# Minibinder variants against a polymerase nucleotidyl transferase domain-containing protein

The target was a polymerase nucleotidyl transferase domain-containing protein from Ignavibacteriota.

Target sequence (possibly a single domain): MYSKENVETIIRSFLEAIQNEIHVDGVYLFGSYAKGTPSKYSDIDLAIVSRDFEGIRFFDRKRLIKYIVKVNTDIQLHPFKTDYFTTDDPFVEEIIRTGIRFN

Starting binder sequence: NLEEAKILLKNYLREFKNASNSDRIIVLTDMAYFAFGSQDKSFENKAKKIKKSKATKKRLKKIIKKLIKKLEKKDSDLAKILIEIFKIMLKILQ

Structures were predicted and binding outcomes computed from them; nothing was measured.

## Helices 1 and 2 of the binder

Step 1 changed the binder's R to Y at position 14 and E to Q at position 15 in helix 1, and Y to F at position 33 in helix 2. It was predicted to weaken binding, so the starting design remained the incumbent. The variant could not be placed reliably, but it lacked the charges that had formed salt bridges from position 14 to target D43 and from position 15 to target R57 and R61.

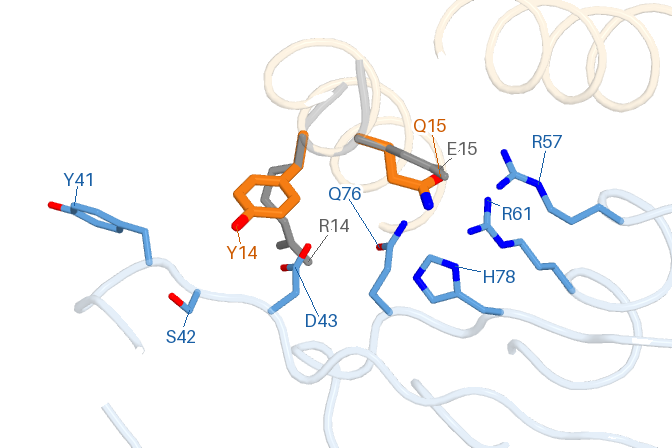
The edits at positions 14 and 15, overlaid on the earlier pose near target D43, R57 and R61, with old side chains gray, new ones orange and target residues blue. Only one of the repeated predictions is pictured each time, with dashes for its possible hydrogen bonds; the description keeps to bonds found in a majority of the models.

Step 2 combined I to A at position 7, I to F at position 26 and K to I at position 66. The set was predicted to be neutral and was not kept. Binder A7 held target I65 but lost T73, while positions 26 and 66 stayed largely out of contact. New polar contacts, including a salt bridge from binder K10 to target D74, may have compensated.

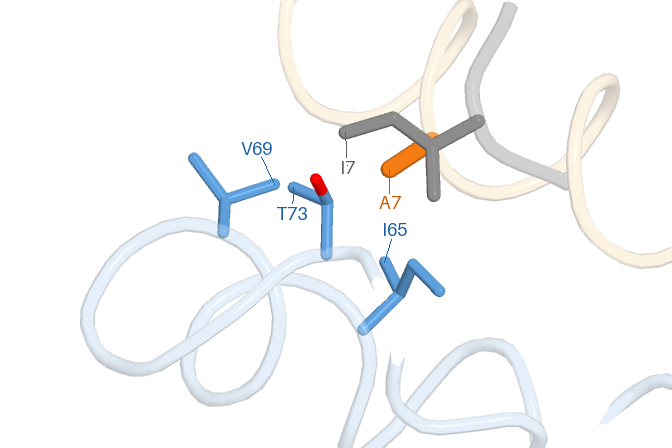
I to A at position 7, near target I65, V69 and T73.

Step 3 brought N to Q at position 11, F to Q at position 36 and G to Y at position 37. Predicted to strengthen binding greatly, this variant became the incumbent. Binder N11 had rested against target Q76, whereas Q11 hydrogen-bonded to the backbone of target I75. Binder Y37 lay against target F58 and K62, where glycine had offered no side chain, and binder Q36 only grazed target F59. Both the hydrogen bond and the added packing may have helped.

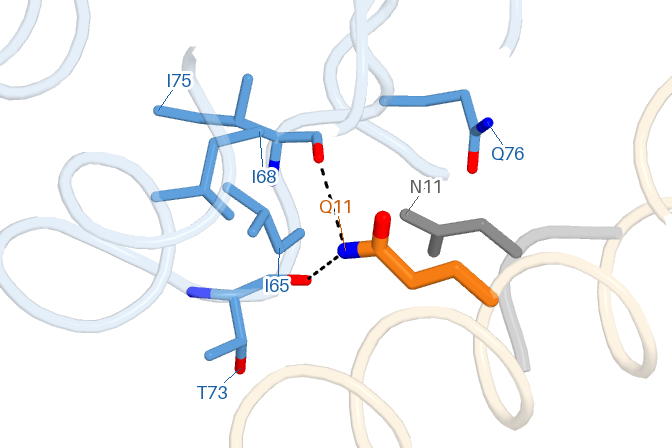
N to Q at position 11, near target I75 and Q76.

In step 4, I to L at position 7, E to W at position 15 and Q to L at position 36 were predicted to be strongly deleterious. No reliable pose emerged. Replacing the acid that paired with target R57 and R61 by a bulky neutral ring was a plausible cause.

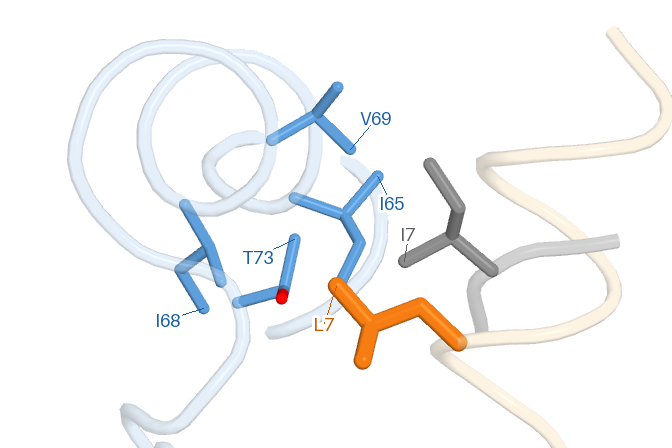
I to L at position 7, near target I65, I68, V69 and T73.

Step 5 paired R to N at position 14 with D to R at position 23. The pair was predicted to be highly beneficial and was carried forward. Position 14 traded its salt bridge with target D43 for a hydrogen bond. Position 23, previously without a lasting contact, now reached target F91, although its positive charge sat near target R57. Arginine can lie along an aromatic ring, which may have outweighed the repulsion. Binder L8 also gained contact with target K62.

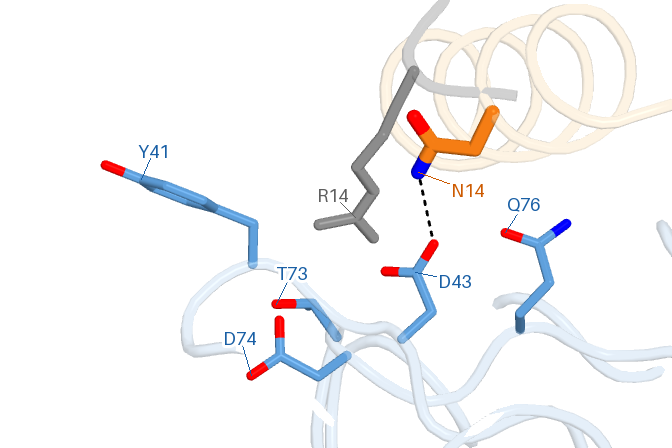
R to N at position 14, near target Y41, D43 and Q76.

## The surface around target F58 and I65

Step 6 made I to S at position 7, L to T at position 8 and Q to L at position 11, and was predicted to weaken binding sharply. Binder I7 and L8 had together covered target F58, R61, K62, I65 and V69, but their small polar replacements hardly reached the surface. Binder L11 stayed on target Q76 but had no amide to hydrogen-bond to the backbone of target I75 and L77. Either loss could have mattered.

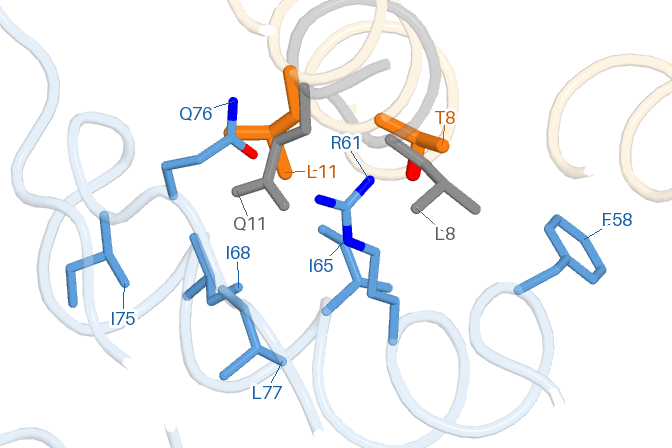
L to T at position 8 and Q to L at position 11, near target F58, I65 and Q76.

Step 7 edited helix 2 with I to E at position 26, D to H at position 30 and Y to P at position 33. It was predicted to be severely deleterious. The salt bridge to target R57 moved from position 30 to 26, binder P33 lost target I56 and F58, and binder Y37 also lost its packing. Proline lacks the backbone NH that a helix uses, so it may have disturbed this stretch.

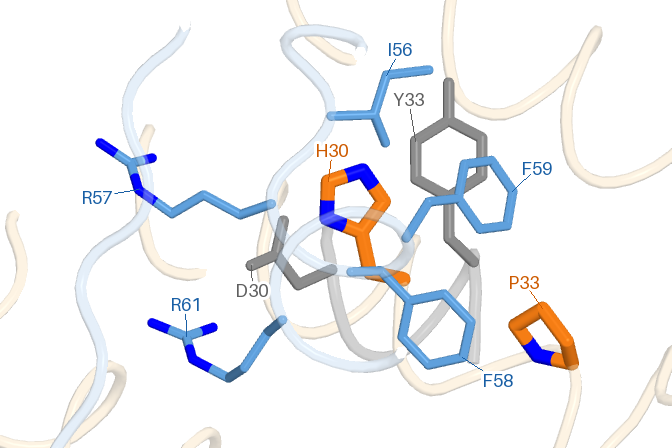
D to H at position 30 and Y to P at position 33, near target I56, R57 and F58.

L to W at position 8 and F to M at position 34, in step 8, were predicted to weaken binding greatly. Binder W8 kept target K62 and I65 but lost F58 and R61. Binder M34 still touched target F58, while binder Y12 no longer did. The large indole may have fitted poorly between the chains.

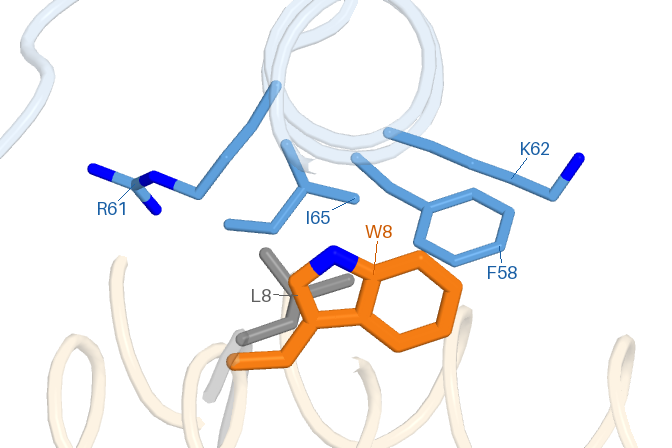
L to W at position 8, near target F58, R61, K62 and I65.

Step 9 introduced Y to F at position 12, E to D at position 15 and R to Q at position 23. These were predicted to be neutral, and the incumbent stayed. Binder F12 preserved the packing against target F58 and R61, and binder D15 the salt bridges to target R57 and R61. Position 23 gave up both its contact with target F91 and its like-charge approach to R57, effects that may have cancelled.

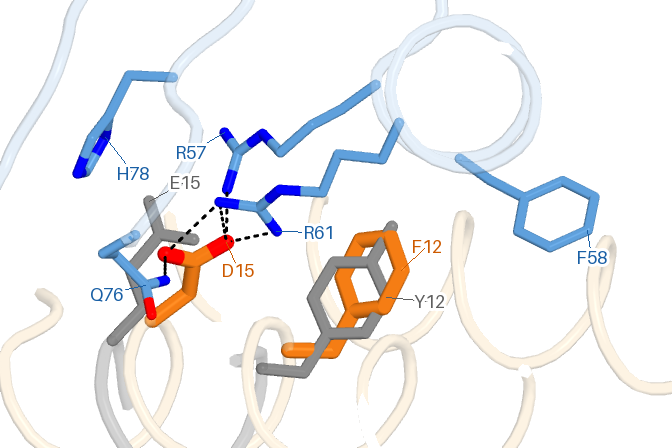
Y to F at position 12 and E to D at position 15, near target R57, F58 and R61.

Step 10 made I to F at position 7, Q to N at position 11 and I to V at position 26. It was predicted to strengthen binding and supplied the new incumbent. Binder I7 had touched target I65 and V69, and the broader ring also reached I68 and T73. Binder N11 hydrogen-bonded to target Q76 without glutamine's backbone contacts, and binder V26 stayed against target R57. Wider coverage of the nonpolar patch probably helped, even as binder L8 lost some packing.

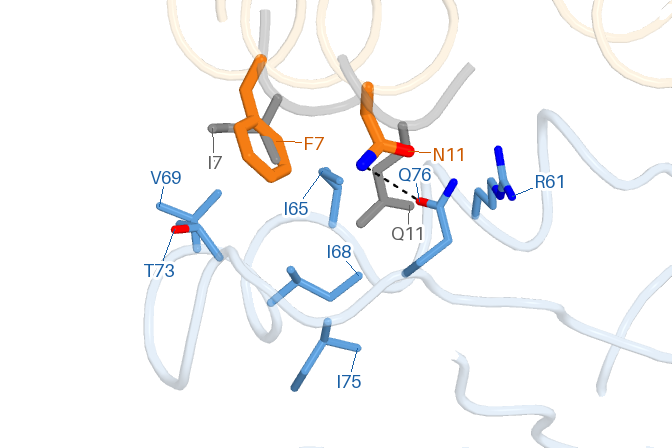
I to F at position 7 and Q to N at position 11, near target I65, I68, V69 and Q76.

Step 11, with F to S at position 7, V to Q at position 26 and K to I at position 61, was predicted to be highly deleterious. Of phenylalanine's partners, serine retained only target I65. A new hydrogen bond from binder Q26 to target R57 apparently could not make up for this, and binder position 61 remained out of contact.

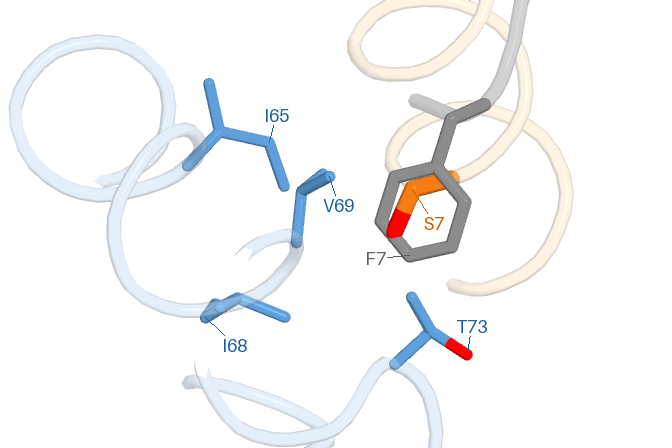
F to S at position 7, near target I65, I68, V69 and T73.

## Target R57, R61 and Q76

Step 12 tried F to I at position 7, E to Y at position 15 and D to V at position 30. The combination was predicted to weaken binding severely and gave no dependable pose. Isoleucine had served at position 7 in earlier incumbents, so the likelier cause was removal of the acids facing target R57 and R61.

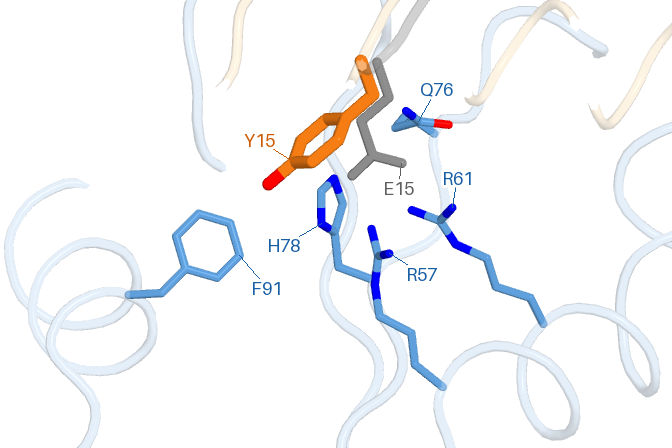
E to Y at position 15, overlaid on the earlier pose near target R57, R61 and H78.

In step 13, N to D at position 11, Y to F at position 12 and R to F at position 23 were predicted to be strongly deleterious. The variant's placement was too uncertain for contacts to explain this. Binder F12 had been tolerated in step 9, which pointed tentatively to the other edits.

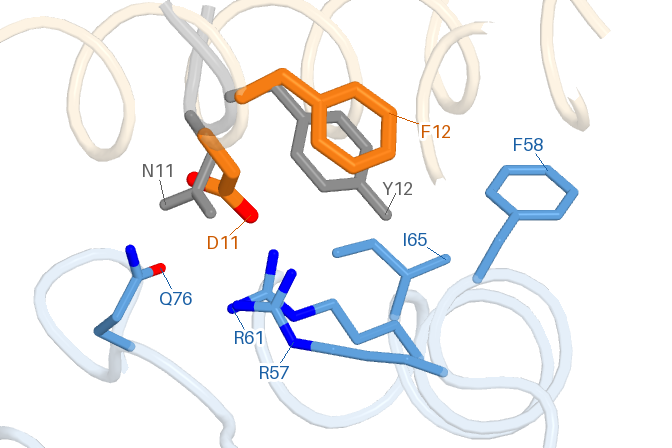
N to D at position 11 and Y to F at position 12, overlaid on the earlier pose near target F58, R61 and Q76.

Step 14 combined N to L at position 11, V to E at position 26 and F to Y at position 34, and was predicted to weaken binding greatly. Position 11 exchanged its hydrogen bond to target Q76 for packing, binder E26 only brushed target R57, and binder Y34 remained on target F58. These modest shifts did not clearly account for so large an effect.

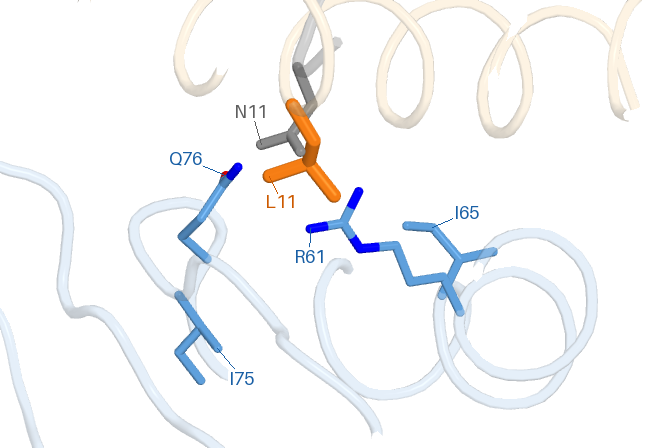
N to L at position 11, near target R61, I75 and Q76.

## The target helix from R57 to V69

Step 15 made N to R at position 14 and Y to E at position 37, which were predicted to be deleterious. Binder N14 had no lasting contact in the incumbent, and R14 restored the salt bridge to target D43. Binder E37 paired with target K62 but gave up tyrosine's packing against target F58 and F59. That packing seemed to be worth more than the added charge pairs.

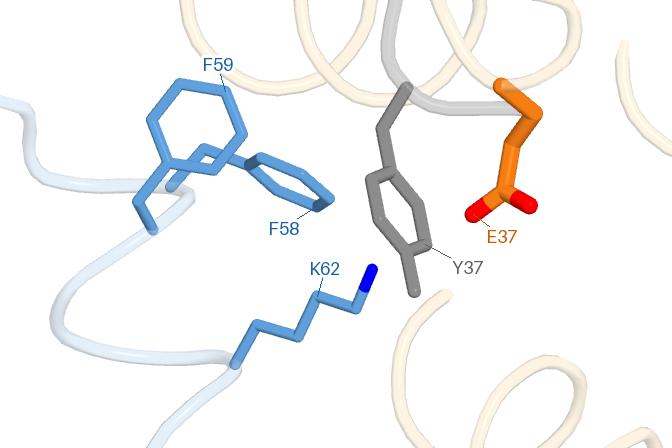
Y to E at position 37, near target F58, F59 and K62.

F to K at position 7 and F to M at position 34 were predicted to weaken binding in step 16. Binder K7 hydrogen-bonded to the backbone of target T73 but left I68 and V69 uncovered. Binder M34 kept contact with target F58, though binder L8 and Y12 lost theirs. Reduced nonpolar packing was the probable cost.

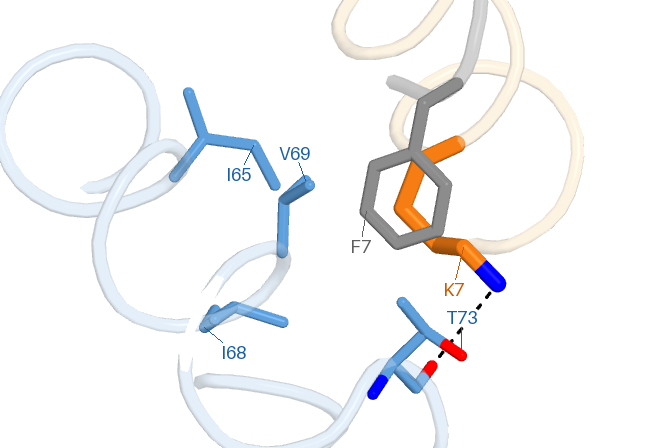
F to K at position 7, near target I65, I68, V69 and T73.

Step 17 paired F to V at position 7 with E to Q at position 15 and was predicted to be deleterious. Valine fell short of target I68 and V69. Glutamine hydrogen-bonded to target R57 and Q76 and touched H78, but could not form salt bridges. Either edit could have contributed.

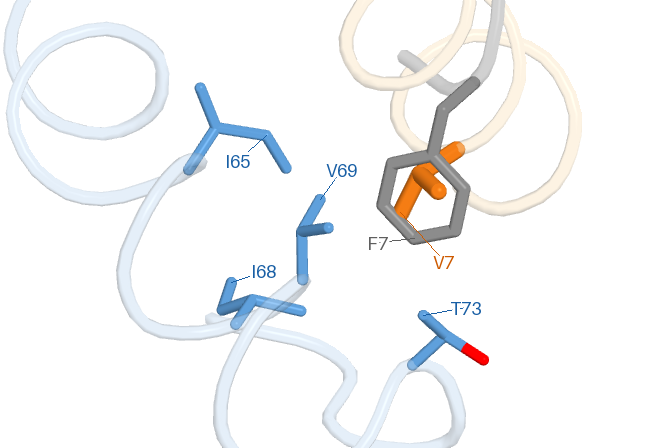
F to V at position 7, near target I65, I68, V69 and T73.

Step 18, N to D at position 11 with E to K at position 15, was predicted to weaken binding sharply. Binder D11 formed a salt bridge with target R61, while binder K15 took over the hydrogen bond to target Q76. Charge reversal removed position 15's pairing with target R57 and R61, and binder L8 and Y12 came off target F58, probably outweighing the new bridge.

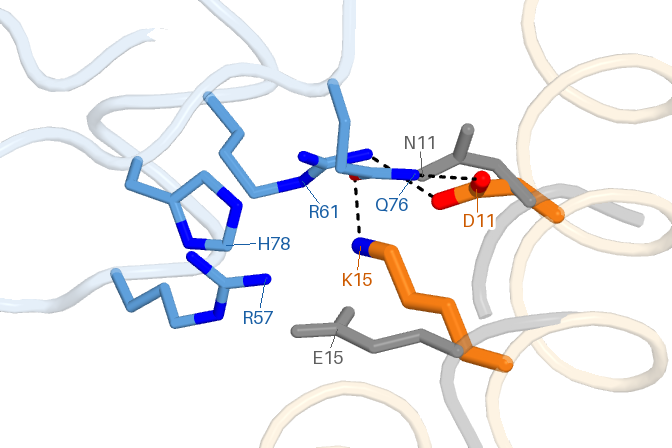
N to D at position 11 and E to K at position 15, near target R57, R61 and Q76.

Step 19 brought F to W at position 7, N to D at position 14 and E to A at position 15. Together they were predicted to be severely deleterious. Binder W7 packed broadly and hydrogen-bonded to the backbone of target T73 and I75. However, binder A15 lost the arginine salt bridges and binder D14 placed a negative charge beside target D43, so poor charge matching may have dominated.

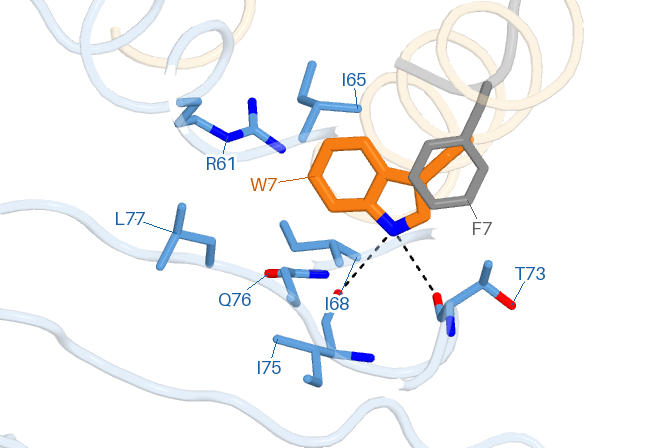
F to W at position 7, near target R61, I65, I68, T73 and I75.

## The whole interface

The best design came from step 10 and carried the edits of steps 3, 5 and 10, with position 11 back at its original N. It was predicted to bind far more strongly than the start.

Final binder sequence: NLEEAKFLLKNYLNEFKNASNSRRIVVLTDMAYFAQYSQDKSFENKAKKIKKSKATKKRLKKIIKKLIKKLEKKDSDLAKILIEIFKIMLKILQ

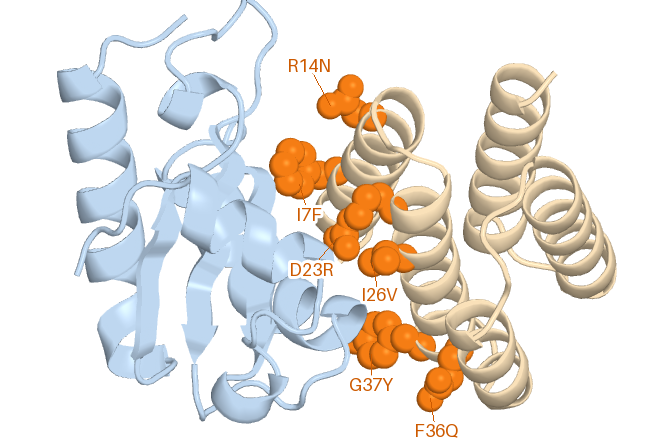
The final complex, with the target pale blue, the binder pale orange and side chains that differ from the start as orange spheres.

The predictions favored broad nonpolar coverage of the target helix. Binder F7 spanned target I65, I68, V69 and T73, with binder E4 alongside on target I65 and K66. Binder L8 and the aromatic Y12, Y33, F34 and Y37 surrounded target F58. They also favored acids at positions 15 and 30 facing the target's arginines, and a neutral amide at position 11 beside target Q76. Binder N14, R23 and V26 belonged to the best combination, but because edits always came in groups, each residue's contribution remained an inference.

The predictions disfavored variants that removed or reversed the charge at position 15, put S or K at position 7, replaced L8 with T or W, or placed L or D at position 11. The same held for proline at position 33 and an acid at position 37. Extra salt bridges or hydrogen bonds generally did not rescue a design that had lost packing around target F58.